The target was a DUF4258 domain-containing protein from Burkholderiales.

Target sequence: MSQPTPIPLNDANMLRIIRELAQEPANVFVKKHARMRMKERSITLAQVVTCLRRGSIDEHAHESTGGDWRCTLRYQQAGDLVRVAAAIEKDESGQWIAVVTVF

Starting minibinder sequence: SSEAEDLLLLYLQFRRFFRRAMRNGAERITDDDIRRFALRQLRRMNADDAEAQAGGQLSPEERAEVERKVRILRIFNRILAAEAAQ

Predicted structure:
């Protein structure tokens, strides 16, 4: 099917795209606010990337005001719970994950 | 340590950019290429400001951050170029 139909926005599609992108850490861009929250909460980049790769949906996929897809993921390991607010952003050169904040 | 993680991530992102350029036939990464890369990185990390997204001028702090990244990226470029010449 070669029709240029947009991929529907839902949790399954959002997760699939996030997991594919997060296989390569170079696709992950941590926003300034998220960096501040990581420092406050002693959350490492490794924990954020693990949440992107293996986490489950915490807040459902939705479209932001700017048109980007957004969701929140959660991942718990050894009693540590990490929540990541993520967006899929893009420009003419490709797509990436923006880490908007962490909890 | 957030500073070390930030440097590693920047290196990985630049290395991918470098490798893509080489695969596409570039002879080298120019200083202009590095400056454009640094600006794109800044915009991706700070682009919650609607006026900045509309192409406004960089603040003095943002300009200083771009110049700091440019200095770091020049070092990464030398390392990667040396490795590619082996």
């Amino acid at each position: 099917m070669s029709q240029p139909t947009p991929i529907p926005l839902n949790d399954a599609n959002m997760l699939r795209i996030i997991r594919e992108l997060a296989q390569e850490p170079a696709n992950v861009f941590v926003k300034k606010h998220a960096r501040m929250r990581m420092k406050e909460r002693s959350i490492t980049l490794a924990q954020v990337v693990t949440c992107l790769r293996r986490g489950s949906i915490d807040e459902h996929a939705h479209e932001s005001t700017g048109g980007d897809w957004r969701c929140t993921l959660r991942y718990q390991q050894a009693g540590d719970l990490v929540r990541v607010a993520a967006a899929i952003e893009k420009d003419e050169s490709g797509q990436w994950i923006a880490v908007v904040t962490v909890f | 340590s957030s500073e070390a993680e930030d440097l590693l991530l920047l290196y990985l992102q630049f290395r991918r950019f470098f490798r893509r350029a080489m695969r596409n036939g570039a002879e080298r990464i120019t200083d202009d290429d590095i400056r454009r890369f640094a600006l794109r990185q800044l915009r991706r990390m700070n682009a919650d400001d609607a006026e900045a997204q509309a192409g406004g001028q960089l603040s003095p702090e943002e300009r200083a951050e771009v110049e700091r990244k440019v200095r770091i990226l020049r070092i990464f470029n030398r390392i990667l170029a040396a490795e590619a010449a082996q």

Every structure and binding outcome described here was computed, and none was measured.

The first candidate carried S2I, in the binder's first helix, and predicted binding was essentially unchanged. Ser2 had made no lasting contact with the target, whereas Ile2 lay against the target's Met38 and Lys39. The binder's Asp6 also settled against target Arg35. These added contacts brought no clear advantage, so the starting design remained the incumbent.

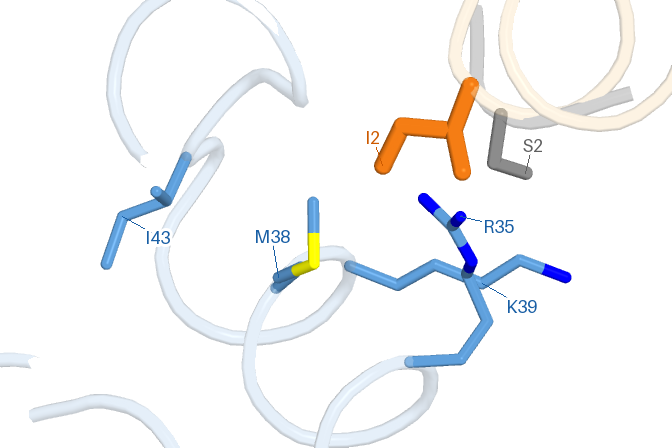
The binder's S2I mutation, with the old side chain in gray, the new one in orange, and target residues Arg35, Met38, Lys39 and Ile43 in blue. Throughout, dashed lines are the polar contacts of just the one model drawn; a bond that most other predictions lack is treated as absent in the text.

Q53R, in the third helix, was predicted to boost binding. Gln53 had lacked a steady partner, but Arg53 formed salt bridges with Asp68 and Glu89 on the target's strands and rested against Glu89. It also came near the target's positively charged Lys31, a repulsion that pairing with the acids apparently outweighed. This candidate became the incumbent.

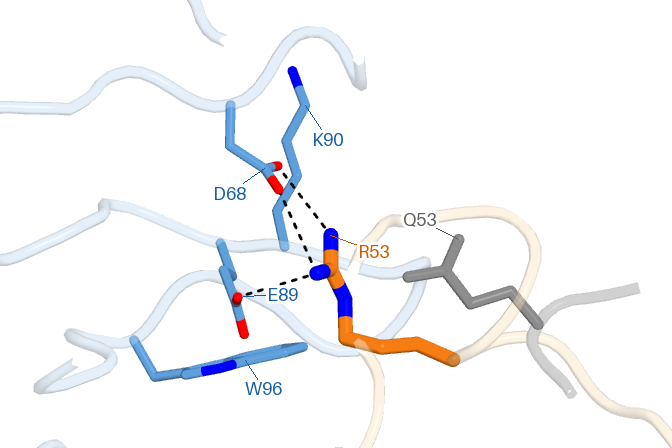
Q53R near target Asp68, Glu89, Lys90 and Trp96, with the old binder superimposed on the new pose.

With L12A in the first helix, predicted affinity fell sharply. Leu12 had only grazed the target's Pro25 and Ala26, and Ala12 kept just a faint contact with Ala26. So small a change at the interface did not explain the loss. Leucine may have supported neighboring side chains or the binder's own fold, and it was retained.

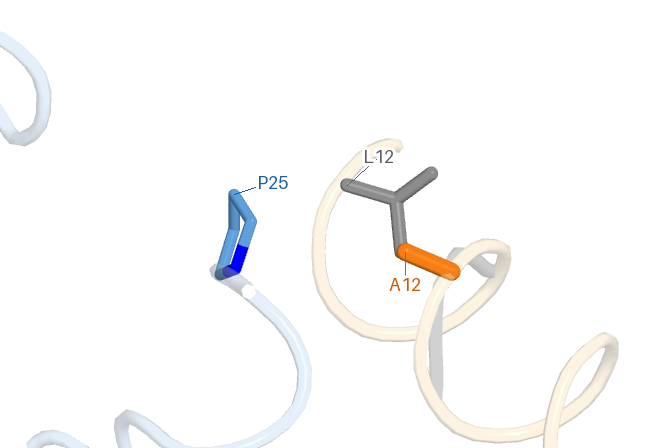
L12A beside the target's Pro25.

The next candidate combined E5L and L9F in the first helix and came out far behind in the prediction. Glu5 had touched the target's Thr44 and Leu45 and hydrogen-bonded to the Leu45 backbone. Leu5, with no polar group on its side chain, kept only the packing against Leu45. Phe9 preserved Leu9's contacts with target Pro25 and Leu45 and reached Val28 and Val49 as well, while the binder's Leu12 closed against Pro25. The lost hydrogen bond, the bulky ring or both could have been responsible, and neither mutation was kept.

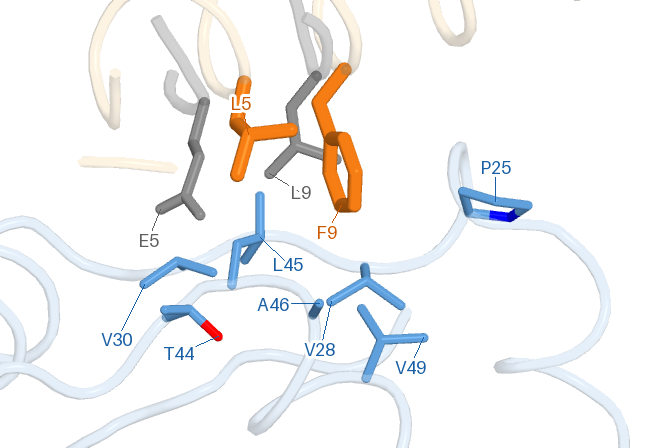
E5L and L9F among target residues including Pro25, Val28, Thr44, Leu45 and Val49.

Pairing M45N in the second helix with R53Y in the third reduced predicted binding. The binder's Met45 had leaned on target Arg35, whereas Asn45 made a backbone-to-backbone hydrogen bond with target Lys32. Uncharged Tyr53 lost the salt bridges to the target's Asp68 and Glu89 and found no steady replacement. Undoing that charge pairing was a plausible cause, though the two mutations were not separated. The incumbent stood.

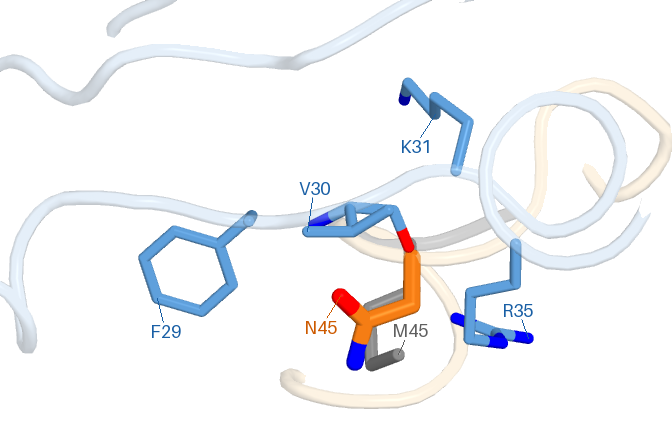
M45N with the target's Phe29, Val30, Lys31 and Arg35.

D32A, in the second helix, left predicted binding about where it was. Neither aspartate nor alanine at this position engaged the target, which suggested that the charge mattered little to the interface. The mutation was not carried forward.

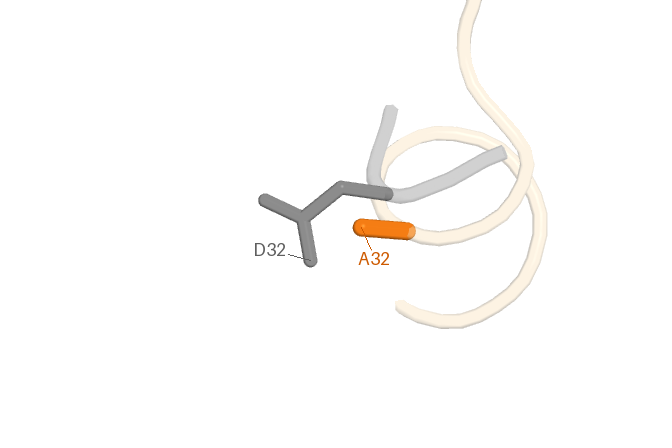
D32A, with no target residue near enough to be drawn.

In the first helix, L9Y was computed to be strongly unfavorable. Like Leu9, Tyr9 touched the target's Pro25 and Leu45, and it added packing against Val28 and hydrogen bonds to the backbone of Pro25, Val28 and Phe29. However, the binder's Gln13 lost its own hydrogen bond to the Val28 backbone. The large, polar-tipped ring may have disturbed an existing fit by more than its new bonds could repay. Leu9 stayed.

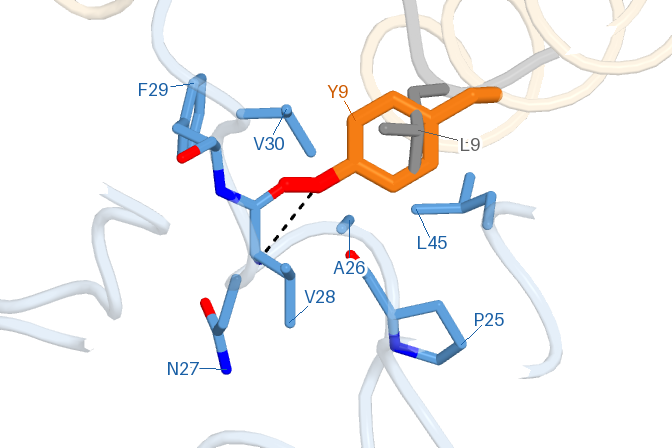
L9Y amid target residues including Pro25, Val28, Phe29 and Leu45.

A candidate with L9I at the same position came out behind in the prediction. Ile9 met the same target residues as leucine, Pro25 and Leu45, so the contacts alone gave no explanation. Isoleucine branches closer to the backbone and is somewhat less suited to a helix, and either property could have impaired the fit. The incumbent was retained.

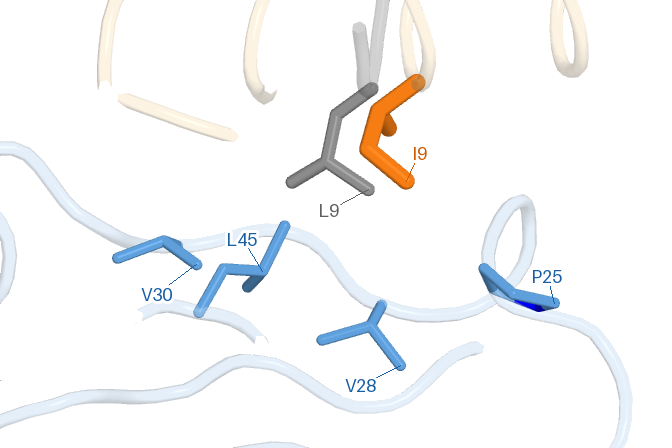
L9I alongside target Pro25, Val28, Val30 and Leu45.

A47V, in the loop after the second helix, and R53K, in the third helix, were together predicted to diminish binding. Ala47 had hydrogen-bonded through its backbone to target Lys31, whereas Val47 simply rested against that residue. Lys53 preserved the positive charge yet held no steady contact with the target's Asp68 or Glu89. Arginine's broad guanidinium group may span these acids better than lysine's single amine, although the loop mutation could also have contributed. Both were set aside.

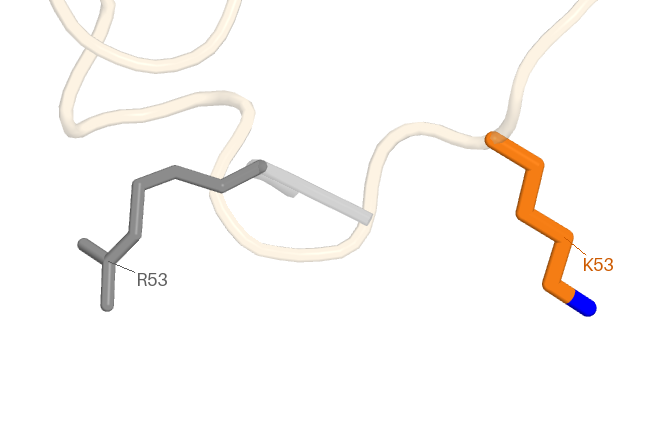
R53K, with the old binder overlaid on the new pose and no target residue close enough to appear.

When R44A in the second helix was combined with R53I in the third, predicted affinity fell steeply. Arg44 had lain against the target's Phe29 and Trp96, formed a salt bridge with Asp91, and hydrogen-bonded to Ser93 and, through its own backbone, to Lys31. Arg53 had paired with target Asp68 and Glu89. The mutant could not be placed reliably on the target, so its contacts were unknown. Removing both arginines presumably took away too much packing and charge pairing at once, and the incumbent was kept.

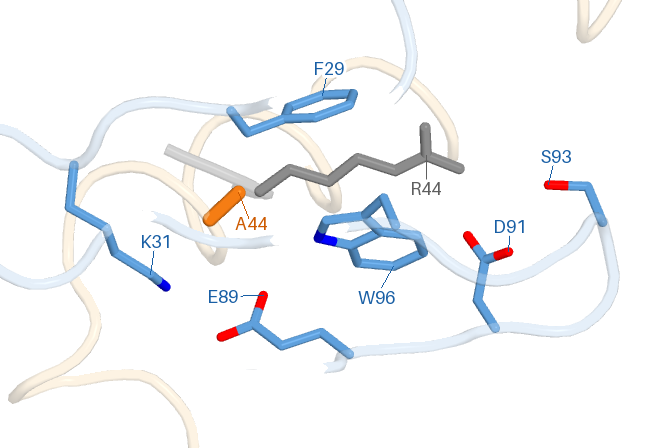
R44A with target Phe29, Lys31, Glu89, Asp91, Ser93 and Trp96.

R44Y was then tried alone, and predicted binding was greatly reduced. Again no dependable binding geometry emerged, even with the binder's Arg53 intact. Tyrosine could not reproduce the salt bridge to target Asp91, and its rigid ring may have fitted poorly against Phe29 and Trp96, but the uncertain structure could confirm neither explanation. Arg44 remained in place.

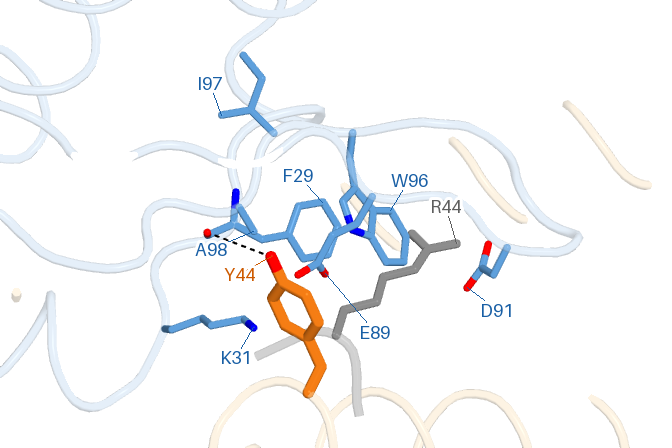
R44Y with target residues including Phe29, Lys31, Asp91 and Trp96.

With D6M in the first helix, predicted affinity rose. Asp6 had only brushed the target's Arg35, while Met6 nestled against Val30, Arg35 and Leu45. A flexible, nonpolar side chain probably suited this patch, formed by two aliphatic residues and the hydrocarbon stem of an arginine, better than a short acid did. The candidate, now carrying D6M and Q53R, became the incumbent.

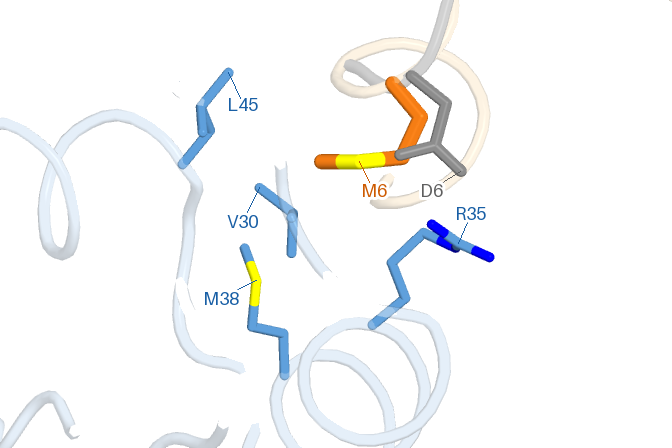
D6M beside the target's Val30, Arg35, Met38 and Leu45.

Combining R44I in the second helix with D48H in the following loop left predicted binding roughly unchanged. Ile44 gave up arginine's bonds to target Asp91 and Ser93 but maintained the packing against Phe29 and Trp96 and the backbone hydrogen bond to Lys31. His48 lost Asp48's marginal contact with target Asp68. Elsewhere, binder Gln41 parted from target Phe29, and binder Met45 from target Arg35.

This tolerance suggested that well-fitted packing at binder position 44 mattered more than charge. The comparison with alanine and tyrosine was imperfect, however, because Met6 and His48 were now present. Neither mutation was adopted.

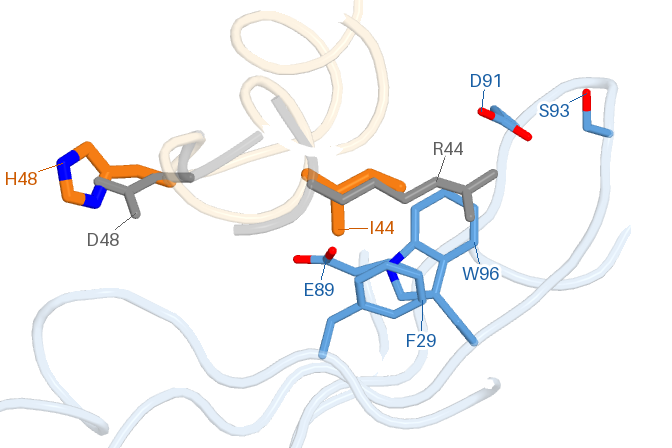
R44I and D48H with target Phe29, Glu89, Asp91, Ser93 and Trp96.

G56T, in the loop after the third helix, came out about level in the prediction. Neither glycine nor threonine held any lasting contact with the target. The binder's Met45 gained packing against target Val30, as did its Arg53 against target Trp96, but without evident benefit. The incumbent kept Gly56.

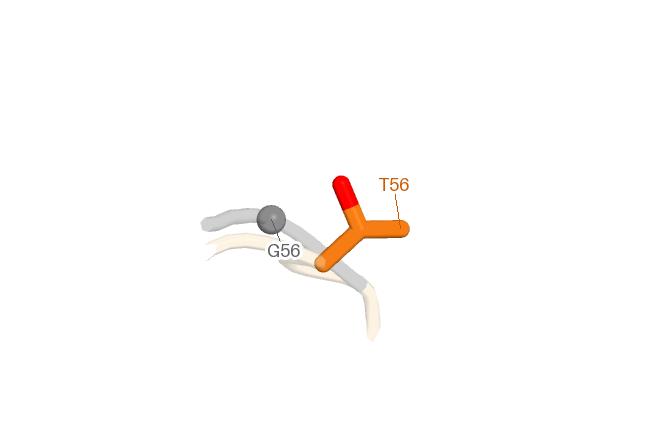
G56T, with no target residue within drawing distance.

Another candidate joined S2I in the first helix to L73V in the fourth, and predicted binding was improved. Ser2 had skimmed the target's Arg35, whereas Ile2 sat against Met38 and Lys39. Binder position 73 had no steady target contact before or after. The binder's Met45 gained packing against target Val30 and a backbone hydrogen bond to Arg35, and its Asn46 also bonded to Arg35. Meanwhile, binder Met6 lost contact with target Leu45, and binder Gln41 with target Phe29.

S2I alone had made little difference in the starting design, so the gain could have come from L73V, from Ile2 acting alongside the mutations adopted since, or from both. The pair passed into the new incumbent.

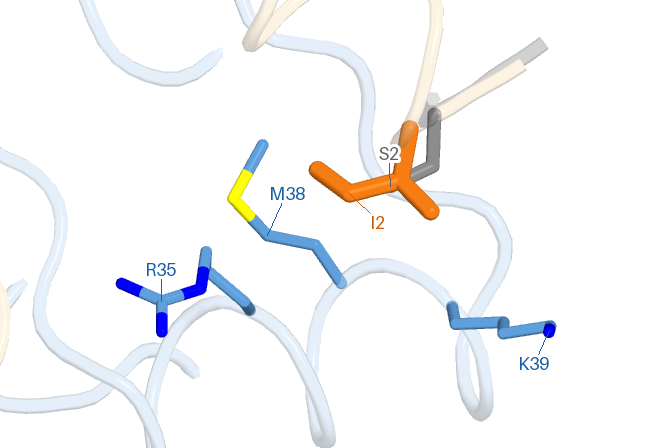
S2I next to the target's Arg35, Met38 and Lys39.

L9M in the first helix, together with N46H in the second, was computed to be unfavorable. Met9 kept leucine's contacts with target Pro25 and Leu45 and added Val28. His46 only grazed target Arg35, to which Asn46 had hydrogen-bonded. The binder's neighboring Met45 lost its packing against Val30 and Arg35 and its backbone bond to Arg35, although binder Gln41 regained target Phe29. Disruption around Arg35 was a reasonable explanation, but a cost from Met9 could not be excluded. Both mutations were discarded.

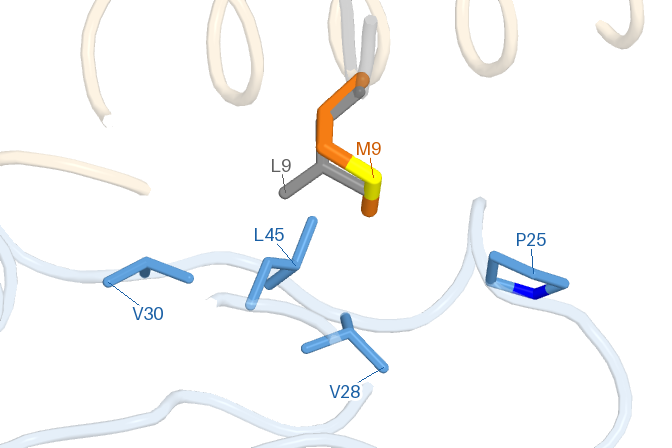
L9M among target Pro25, Val28, Val30 and Leu45.

The best design overall carried S2I, D6M, Q53R and L73V. It came out far ahead of the starting design in the prediction, with a confidently modelled interface.

Final minibinder sequence: SIEAEMLLLLYLQFRRFFRRAMRNGAERITDDDIRRFALRQLRRMNADDAEARAGGQLSPEERAEVERKVRIVRIFNRILAAEAAQ

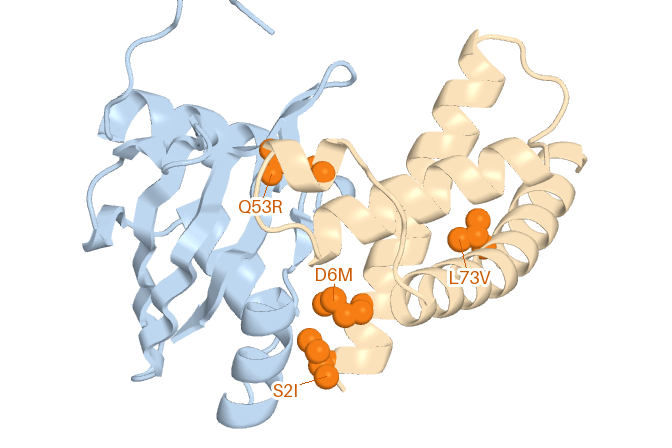
The whole final complex, with the target in pale blue, the binder in pale orange, and side chains that differ from the start as orange spheres.

Against this target, the predictions favored nonpolar packing along the binder's first helix and charge pairing from its third. The clearest gains came from methionine at binder position 6, against target Val30 and Arg35, and arginine at position 53, bridging target Asp68 and Glu89. Leucine was preferred at position 9, against target Pro25 and Leu45, and at position 12 despite its slight contact. Ile2, on target Met38 and Lys39, was favored only in the candidate that also carried Val73.

Binder position 44 appeared to need a side chain that fitted against target Phe29 and Trp96. Arginine did so while also bonding to Asp91 and Ser93, and isoleucine was tolerated in the one setting tried. The favored design also kept its Met45 and Asn46 against target Arg35, and its polar Glu5, Gln13 and Arg16 hydrogen-bonded to the target's backbone, though none of these was tested alone.

The predictions argued against tyrosine or isoleucine at binder position 9, alanine at 12 and tyrosine at 44. Less directly, the paired mutations cautioned against phenylalanine or methionine at 9 and against replacing Arg53, even with lysine. Extra contacts were no guarantee of better predicted binding, particularly when an existing hydrogen bond was lost along the way.